Shaping a nanobody against a molybdopterin synthase sulfur carrier

How can a protein loop cover exposed nonpolar side chains without stranding the charged groups beside them? That was the chemical problem at this site on the molybdopterin synthase sulfur carrier subunit from Chloracidobacterium, where alanines and aromatic rings lay among acidic residues and an arginine. All structures and outcomes here were computed rather than measured, so every effect on binding is a prediction.

Target sequence: MTVSTRLDIAVFGQCRALIGQPTASVQVSVPTTAAAVLAAVCRQYPQLAPFEGSLLVAVNEEYARPDTPIRAGDDVAVFPPIAGG

Starting nanobody sequence: QVQLVESGGGLVQAGGSLRLSCAASGLTFSTYTMAWFRRAPGKEREFVAAISSSGGSTYYADSVKGRFTISRDHAKNTVSLQMNSLRPEDTAVYYCAAVERPSKSFVRMAIIYDYWGQGTRVTVSA

The predicted pose of the binder on its target:
């Protein structure tokens, strides 16, 4: 069973610069996965789409695998990878 | 150009105290969350403390709670870390870091921080 909900996802680094705001708001059906949320973010914010394969997701202050579950109420963030200067 | 410059590191005996300072330039200090991280030899960088842009919220790693105090001075654009009751396990290079207006839920994660200092070394001898 899934429920459609709006997630406000914190964005950092270049992701914040690309979308011009500190959060990405997406509608998703929960429970879902980190990969599905990232895909939804990139669909709603096409500026991020070229980077989807390299973006990292964190859930509740831990880095997520693609299959990490996400539920309503989880804290979710998206980051560019740390690269040397 | 943003610069973060740490100072105050040194050699201190276990049980002693040390105060680190980080001078920030090239940013609007009042809108940045400031943090301290540390890296011990052979270990990954770990979170030590953070302080919100207003100074109203402070965050500490469990290993330093009650011994370390983070503070900021908006007039001098500095963030400080008062380290008391130091232990040999506190030996590390300490880094100052900054990020503008982050979500409170992620302040402990190094990846969110956009700007980093060069670090100042703290050595705690037995």
């Amino acid at each position: 069973m899934t429920v459609s909900t709006r997630l406000d996802i914190a964005v950092f680094g270049q992701c914040r610069a690309l979308i011009g705001q500190p959060t990405a708001s997406v509608q998703v059906s929960v429970p879902t996965t980190a990969a599905a949320v990232l895909a939804a973010v990139c669909r709603q914010y096409p500026q991020l789409a070229p980077f989807e394969g390299s973006l990292l997701v964190a859930v509740n202050e831990e880095y997520a695998r693609p299959d990490t579950p996400i539920r309503a109420g989880d804290d979710v963030a998206v980051f560019p990878p740390i690269a040397g200067g | 150009q943003v610069q973060l410059v740490e100072s105050g590191g040194g050699l201190v005996q276990a049980g002693g105290s040390l105060r680190l300072s980080c001078a920030a330039s090239g940013l609007t200090f009042s809108t940045y969350t400031m943090a301290w991280f540390r890296r011990a030899p052979g270990k990954e960088r770990e979170f030590v403390a953070a302080i919100s842009s207003s100074g109203g919220s402070t965050y500490y790693a469990d290993s330093v709670k009650g011994r370390f105090t983070i503070s900021r001075d908006h007039a001098k654009n500095t963030v400080s870390l008062q380290m008391n009751s130091l232990r040999p396990e506190d030996t590390a290079v300490y880094y100052c870091a900054a990020v503008e207006r982050p979500s409170k839920s992620f302040v402990r994660m190094a990846i969110i921080y956009d700007y980093w200092g060069q670090g100042t070394r703290v050595t705690v001898s037995a």

Numbering runs sequentially along each chain, without an antibody scheme. Residues numbered 99 to 114 belong to the binder's CDR3 loop, and all lower numbers here belong to the target. The starting nanobody was the first running best, and replacements were carried forward only when they improved predicted binding.

M109G/I112F seemed to diminish predicted affinity. The binder's M109 had rested against target A58, E61 and Y63, and its I112 against F12 and F79. The mutant could not be placed reliably, so its contacts were unknown. Glycine removed a side chain while phenylalanine enlarged one, and their effects could not be separated.

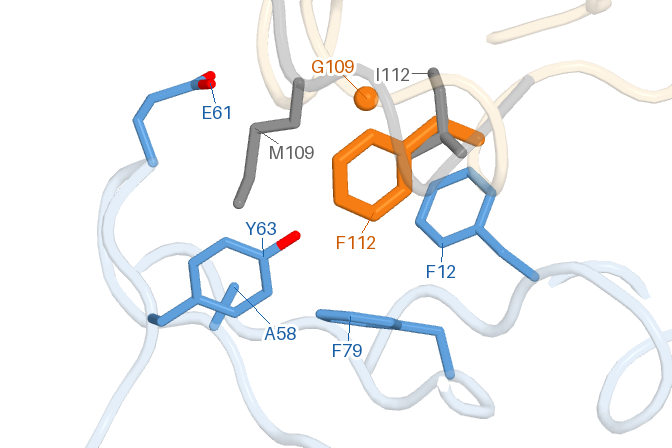
M109G/I112F, with old side chains gray, new ones orange, and target F12, A58, E61, Y63 and F79 blue. Each close-up shows one of several predicted models, with close polar atoms joined by dashes; the text goes by what most predictions agree on, which may be fewer bonds.

S105K/F106V was evaluated next, and was predicted to bind far more loosely than the running best. S105 had hydrogen-bonded to target D75, while F106 spread across A10, F12, A58, E61, D75, V76 and A77. No dependable arrangement emerged, but short, branched valine probably could not span that patch.

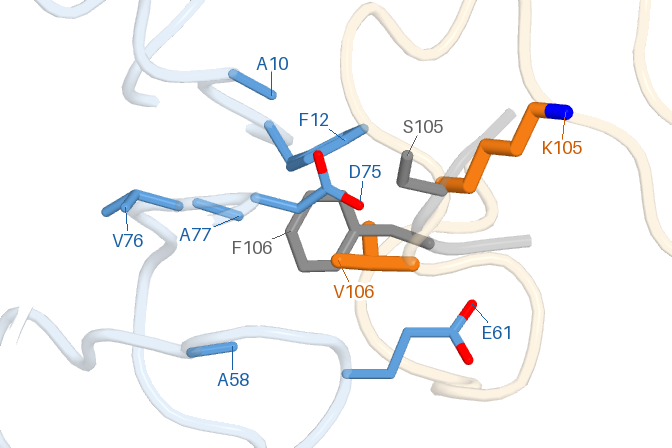
S105K/F106V beside target A10, F12, E61, D75 and A77.

Swapped into the running best, S103A/F106V severely impaired modelled binding. S103 had only grazed target A10 and F12, and the new contacts were uncertain. A large loss had now occurred with S105 intact, pointing toward the shared F106V, although that replacement was not tested alone.

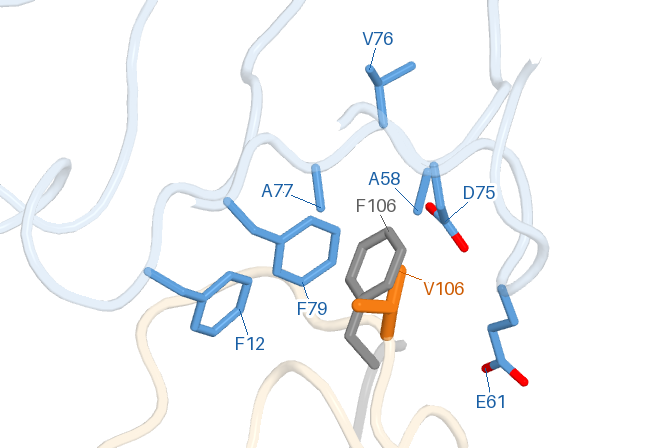
F106V among target F12, A58, D75, A77 and F79.

Judged against the running best, S105G/F106N conferred greatly diminished predicted binding. Glycine lacked the hydroxyl that had bonded to target D75, and asparagine offered a polar amide where a ring had covered A10, F12 and A77. Either could have been costly, but no trustworthy structure was available to tell.

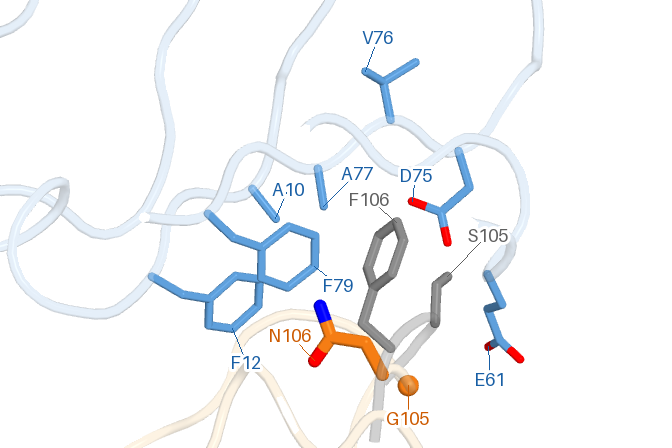
S105G/F106N near target A10, F12, D75 and A77.

Against the target, the M109T/I111L mutant was predicted to perform far worse than the running best. M109 and I111 had both leaned on target Y63, with I111 also reaching F79. Where their successors sat was unclear. Threonine is shorter and more polar than methionine, and leucine branches differently from isoleucine, so the fit around those rings may have suffered.

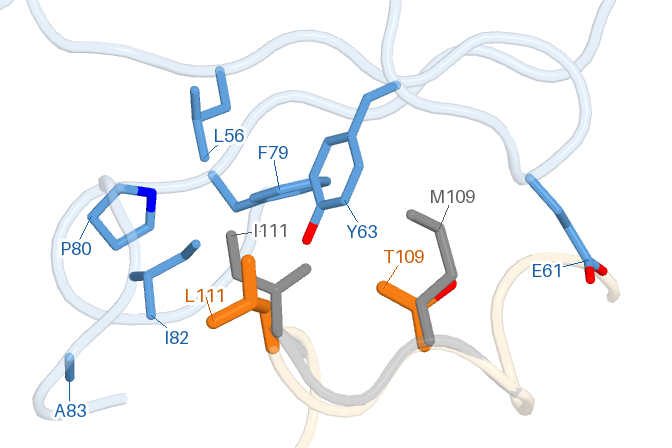
M109T/I111L beside target E61, Y63, F79 and I82.

S105D/F106D seemed to reduce computed affinity sharply. The mutant's position was unresolved. The original side chains had both touched target D75, and F106 also E61, so the new carboxylates plausibly brought repulsion as well as a loss of nonpolar cover.

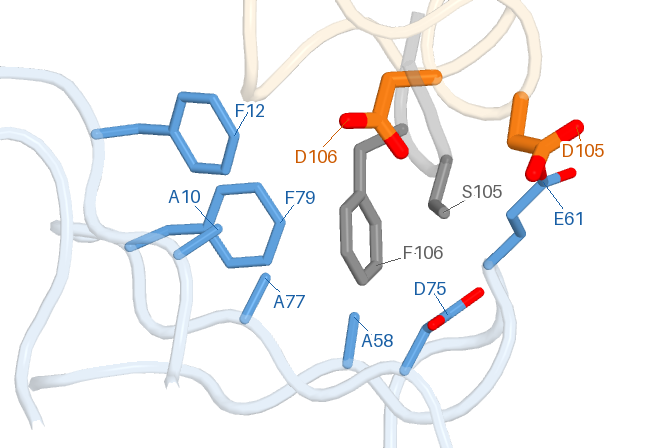
S105D/F106D near target A10, F12, E61 and D75.

When P102I/R108Y was evaluated, the result was a looser predicted binder than the running best. P102 had brushed target F12 and R16, and R108 had formed a salt bridge with E61. The new contacts could not be established, but neutral tyrosine could not supply that charge pairing, and removing proline may also have relaxed the loop.

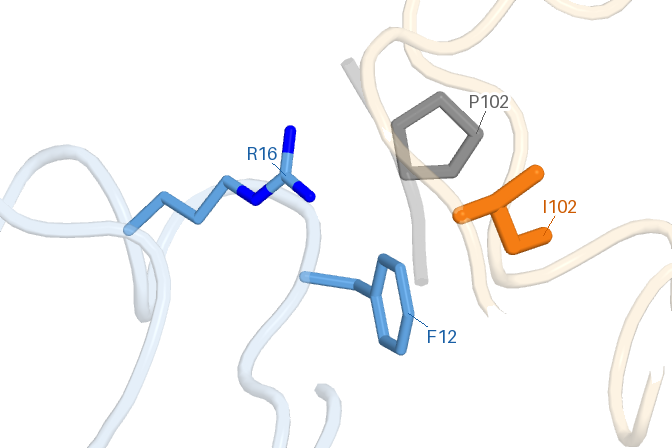
P102I beside target F12 and R16.

Introduced into the running best, P102D/M109R impaired predicted binding. On paper the charges looked complementary, with aspartate near target R16 and arginine near E61, yet no convincing complex emerged. M109 had also covered A58 and Y63, and a charged group there may have paid more for shedding water than it recovered by pairing.

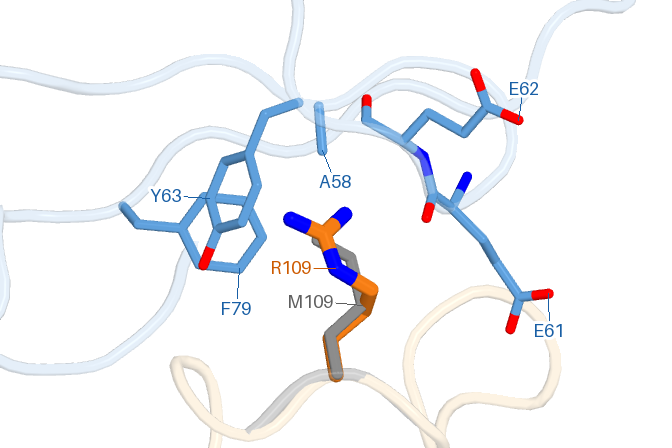
M109R laid onto the earlier design's pose, with target A58, E61, E62, Y63 and F79.

Compared with the running best, I112V/D114N conferred weaker modelled binding. I112 had lain against target F12 and F79, whereas D114 scarcely reached G13. The mutant's geometry was uncertain. Valine, a carbon shorter, may have left a gap beside the rings, though the lost charge at 114 could also have mattered.

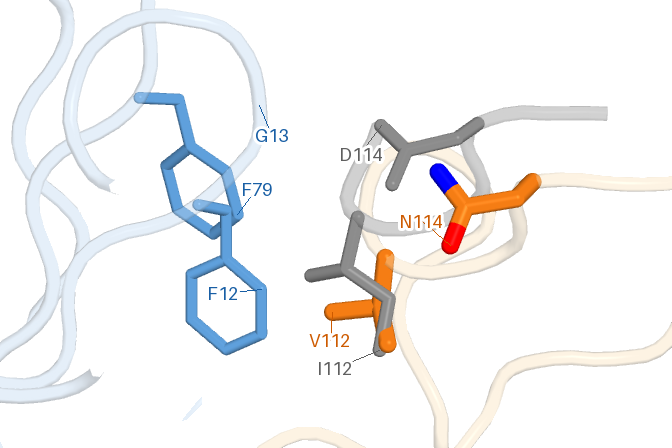
I112V/D114N near target F12, G13 and F79.

The S105K/F106M mutant was expected to perform worse against the target than the running best. It gave up the serine bonded to target D75 and the ring covering the neighboring patch, and its own contacts remained undetermined. The loss was smaller than with S105K/F106V, which suggested that long, flexible methionine suited position 106 better than valine did.

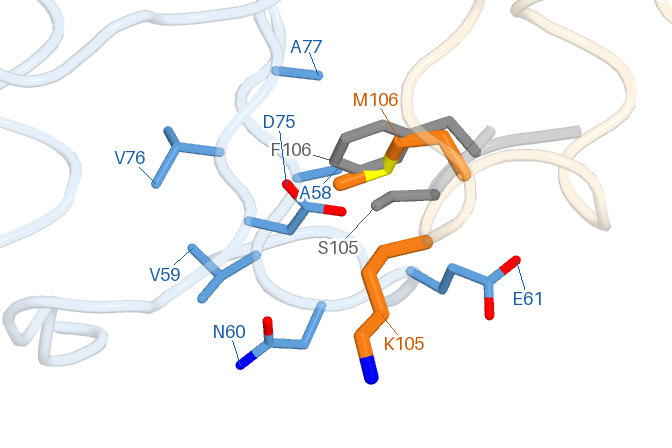
S105K/F106M beside target A58, E61, D75, V76 and A77.

R101H/M109R appeared to lower predicted affinity greatly. R101 had made only glancing contact with target R16, while M109 was seated on A58, E61 and Y63. No reliable placement was found. Arginine at 109 had again accompanied a loss, consistent with a preference for an uncharged side chain, but histidine's share was unknown.

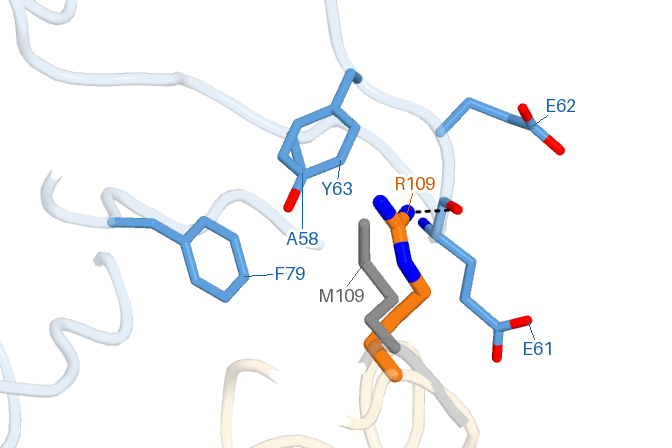
M109R among target A58, E61, E62, Y63 and F79.

S103P/I112F was evaluated, and the mutant was a tighter predicted binder than the running best. Where serine had skimmed target A10 and F12, P103 settled against both and reached T23. F112 kept the contacts with F12 and F79 and added A77. Elsewhere, R101 gained a backbone hydrogen bond to R16 and R108 came to rest against E61, while S105 drew away from D75 and F106 from A58 and E61.

Proline may have stiffened the loop while both rings extended its nonpolar surface, but neither replacement could be credited alone. I112F had earlier accompanied a loss when paired with M109G, so its partner evidently mattered. The S103P/I112F mutant became the running best.

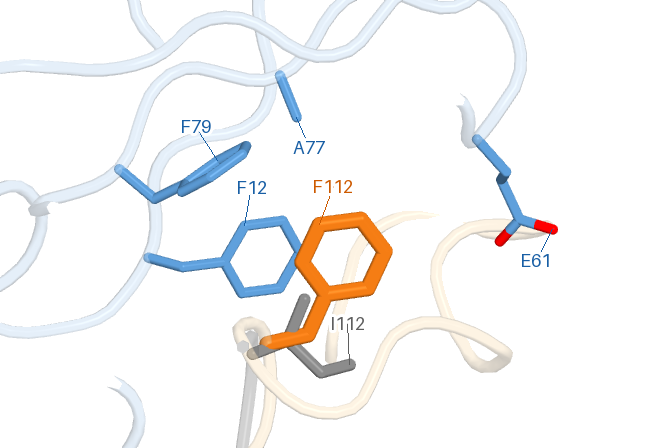
I112F beside target F12, E61, A77 and F79.

Swapped into this new running best, P102Y/S105K badly impaired computed binding. P102 had by now been resting on target F12, and S105 only just reached E61. The replacements could not be located with confidence. Losing proline's backbone constraint may have outweighed any aromatic contact, and lysine again brought no evident benefit despite the nearby acids.

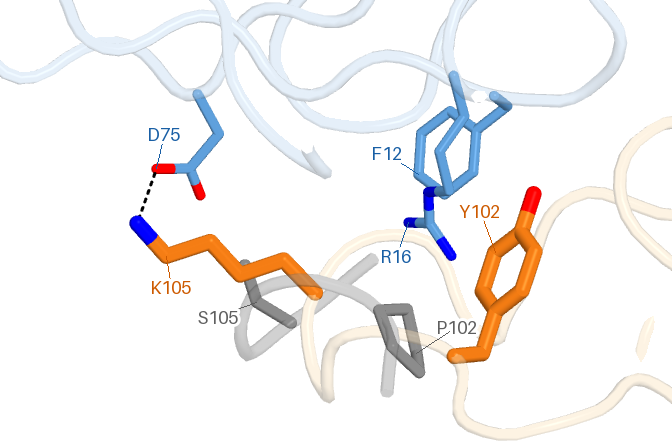
P102Y/S105K near target F12, R16 and D75.

Judged against the running best, R101Y/F106D conferred much weaker predicted binding. R101 had made a backbone hydrogen bond to target R16, which tyrosine could in principle retain. F106 had covered A10, F12, D75, V76 and A77. Although the new arrangement was unknown, aspartate again seemed a poor match for a largely nonpolar patch bordered by an acid.

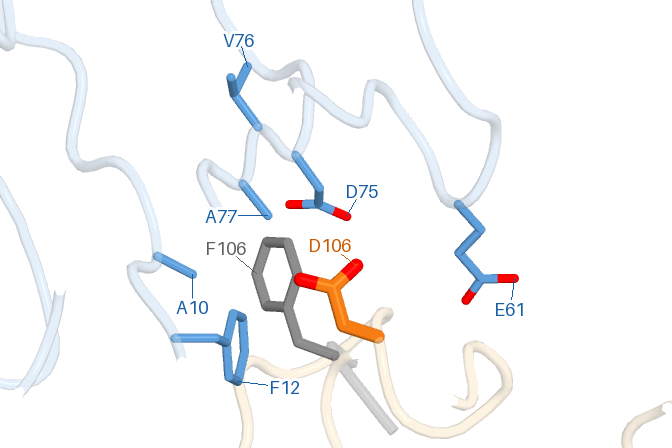
F106D among target A10, F12, E61, D75, V76 and A77.

Against the target, P103L/M109R performed far worse than the running best in the predictions. P103 had fitted against target A10, F12 and T23, and M109 against A58, E61 and Y63. With no credible structure for the mutant, both a loosened backbone and a partly buried charge remained possible explanations.

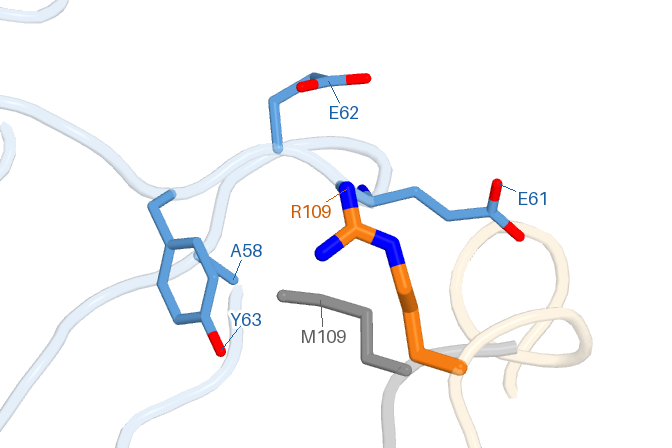
M109R beside target A58, E61, E62 and Y63.

A110G/Y113N seemed to diminish modelled affinity severely. A110 had made no lasting contact with the target, Y113 had merely grazed G84, and the mutant could not be positioned, so contacts did not explain the result. These residues may instead have helped CDR3 hold its shape.

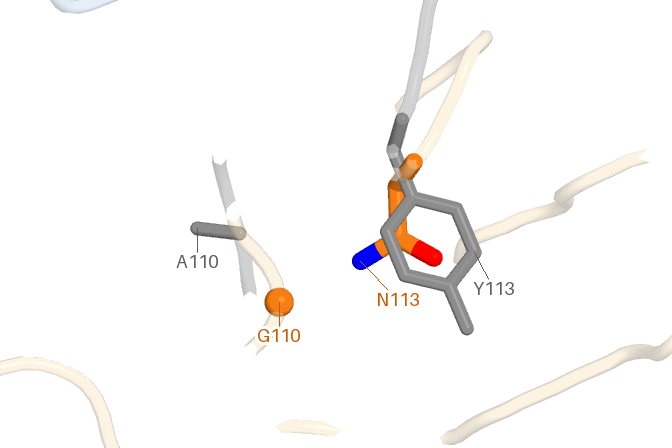
A110G/Y113N, with no target residue close enough to be drawn.

On evaluation, P103N/I111L gave a far looser predicted binder than the running best. P103 had lain on target A10, F12 and T23, and I111 on F79, I82 and A83. The new contacts were in doubt. Asparagine brought polarity and flexibility, while leucine changed shape at constant size, and either might have disturbed a close fit.

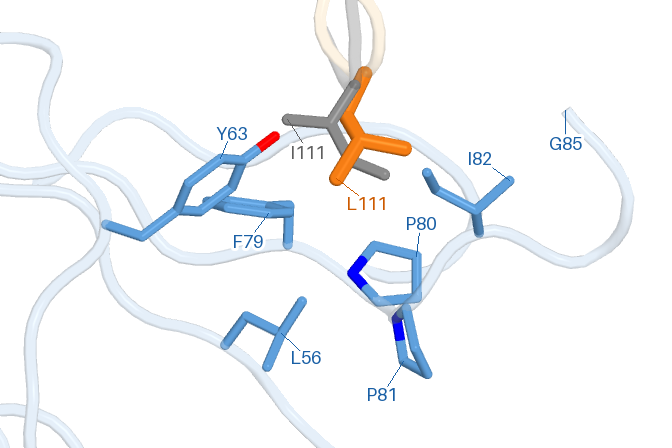
I111L near target Y63, F79, P80 and I82.

Placed in the running best, P102L/F112V impaired predicted binding. L102 still met target F12, as proline had, but V112 retained only F12 and lost A77 and F79. F106 also shifted, gaining E61 while leaving A10 and F12. The smaller side chain at 112 apparently could not bridge the target's two phenylalanines, although P102L may have contributed to the loss.

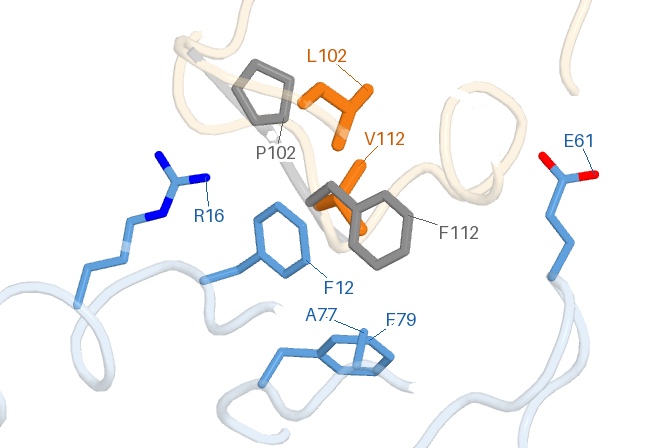
P102L/F112V beside target F12, R16, A77 and F79.

Judged against the running best, S105N/F106M conferred greatly improved predicted binding. N105, like serine, only brushed target E61. M106 kept A10, F12 and D75 but gave up V76 and A77, so these contacts did not account for the gain. Flexible methionine may have suited the loop as reshaped by P103 and F112. F106M had earlier accompanied a loss, but with lysine at 105 and in the starting loop, so partner and background could not be disentangled. Both replacements were kept.

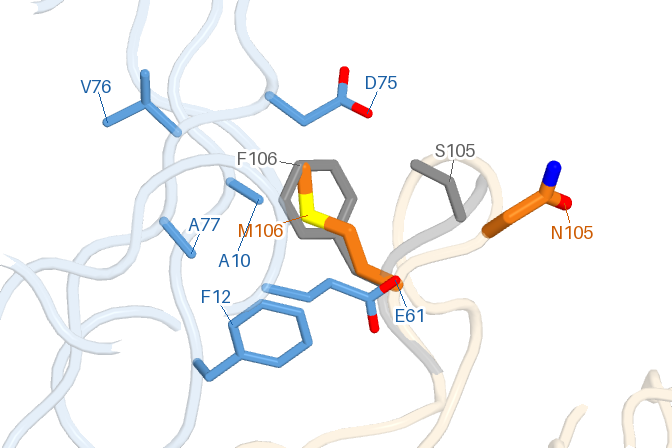
S105N/F106M near target A10, F12, E61, D75, V76 and A77.

The overall best design was therefore S103P/S105N/F106M/I112F. It was predicted to bind far better than the starting nanobody, with moderate confidence in its modelled interface.

Final nanobody sequence: QVQLVESGGGLVQAGGSLRLSCAASGLTFSTYTMAWFRRAPGKEREFVAAISSSGGSTYYADSVKGRFTISRDHAKNTVSLQMNSLRPEDTAVYYCAAVERPPKNMVRMAIFYDYWGQGTRVTVSA

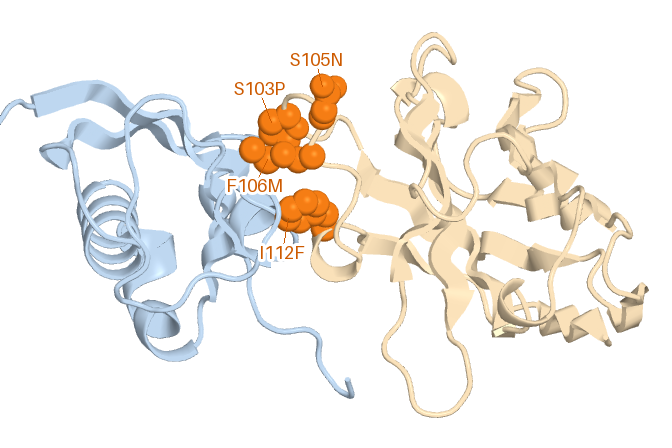
The whole final complex, with the target pale blue, the binder pale orange, and the side chains that differ from the start as orange spheres.

The predictions favored a CDR3 that spread nonpolar side chains over the target's aromatic rings. Binder V99, P102, P103, M106 and F112 gathered around target F12, while M109, I111 and F112 between them covered Y63 and F79. The preferred combination had prolines at 102 and 103, a long nonpolar side chain at 106 (best as methionine alongside N105), methionine at 109, isoleucine at 111 and an aromatic ring at 112. The target's charged residues were met by backbone hydrogen bonds, joining binder E100 and R101 to R16 and binder V107 and R108 to E61.

The predictions disfavored mutants with short or polar residues at 106, lysine at 105, glycine, threonine or arginine at 109, leucine at 111 or valine at 112. They also disfavored replacing either proline, or changing A110 and Y113 together despite their scant contact. Because every replacement came with a partner, these preferences were inferences, but together they favored close nonpolar fit and a preserved loop shape over added charge.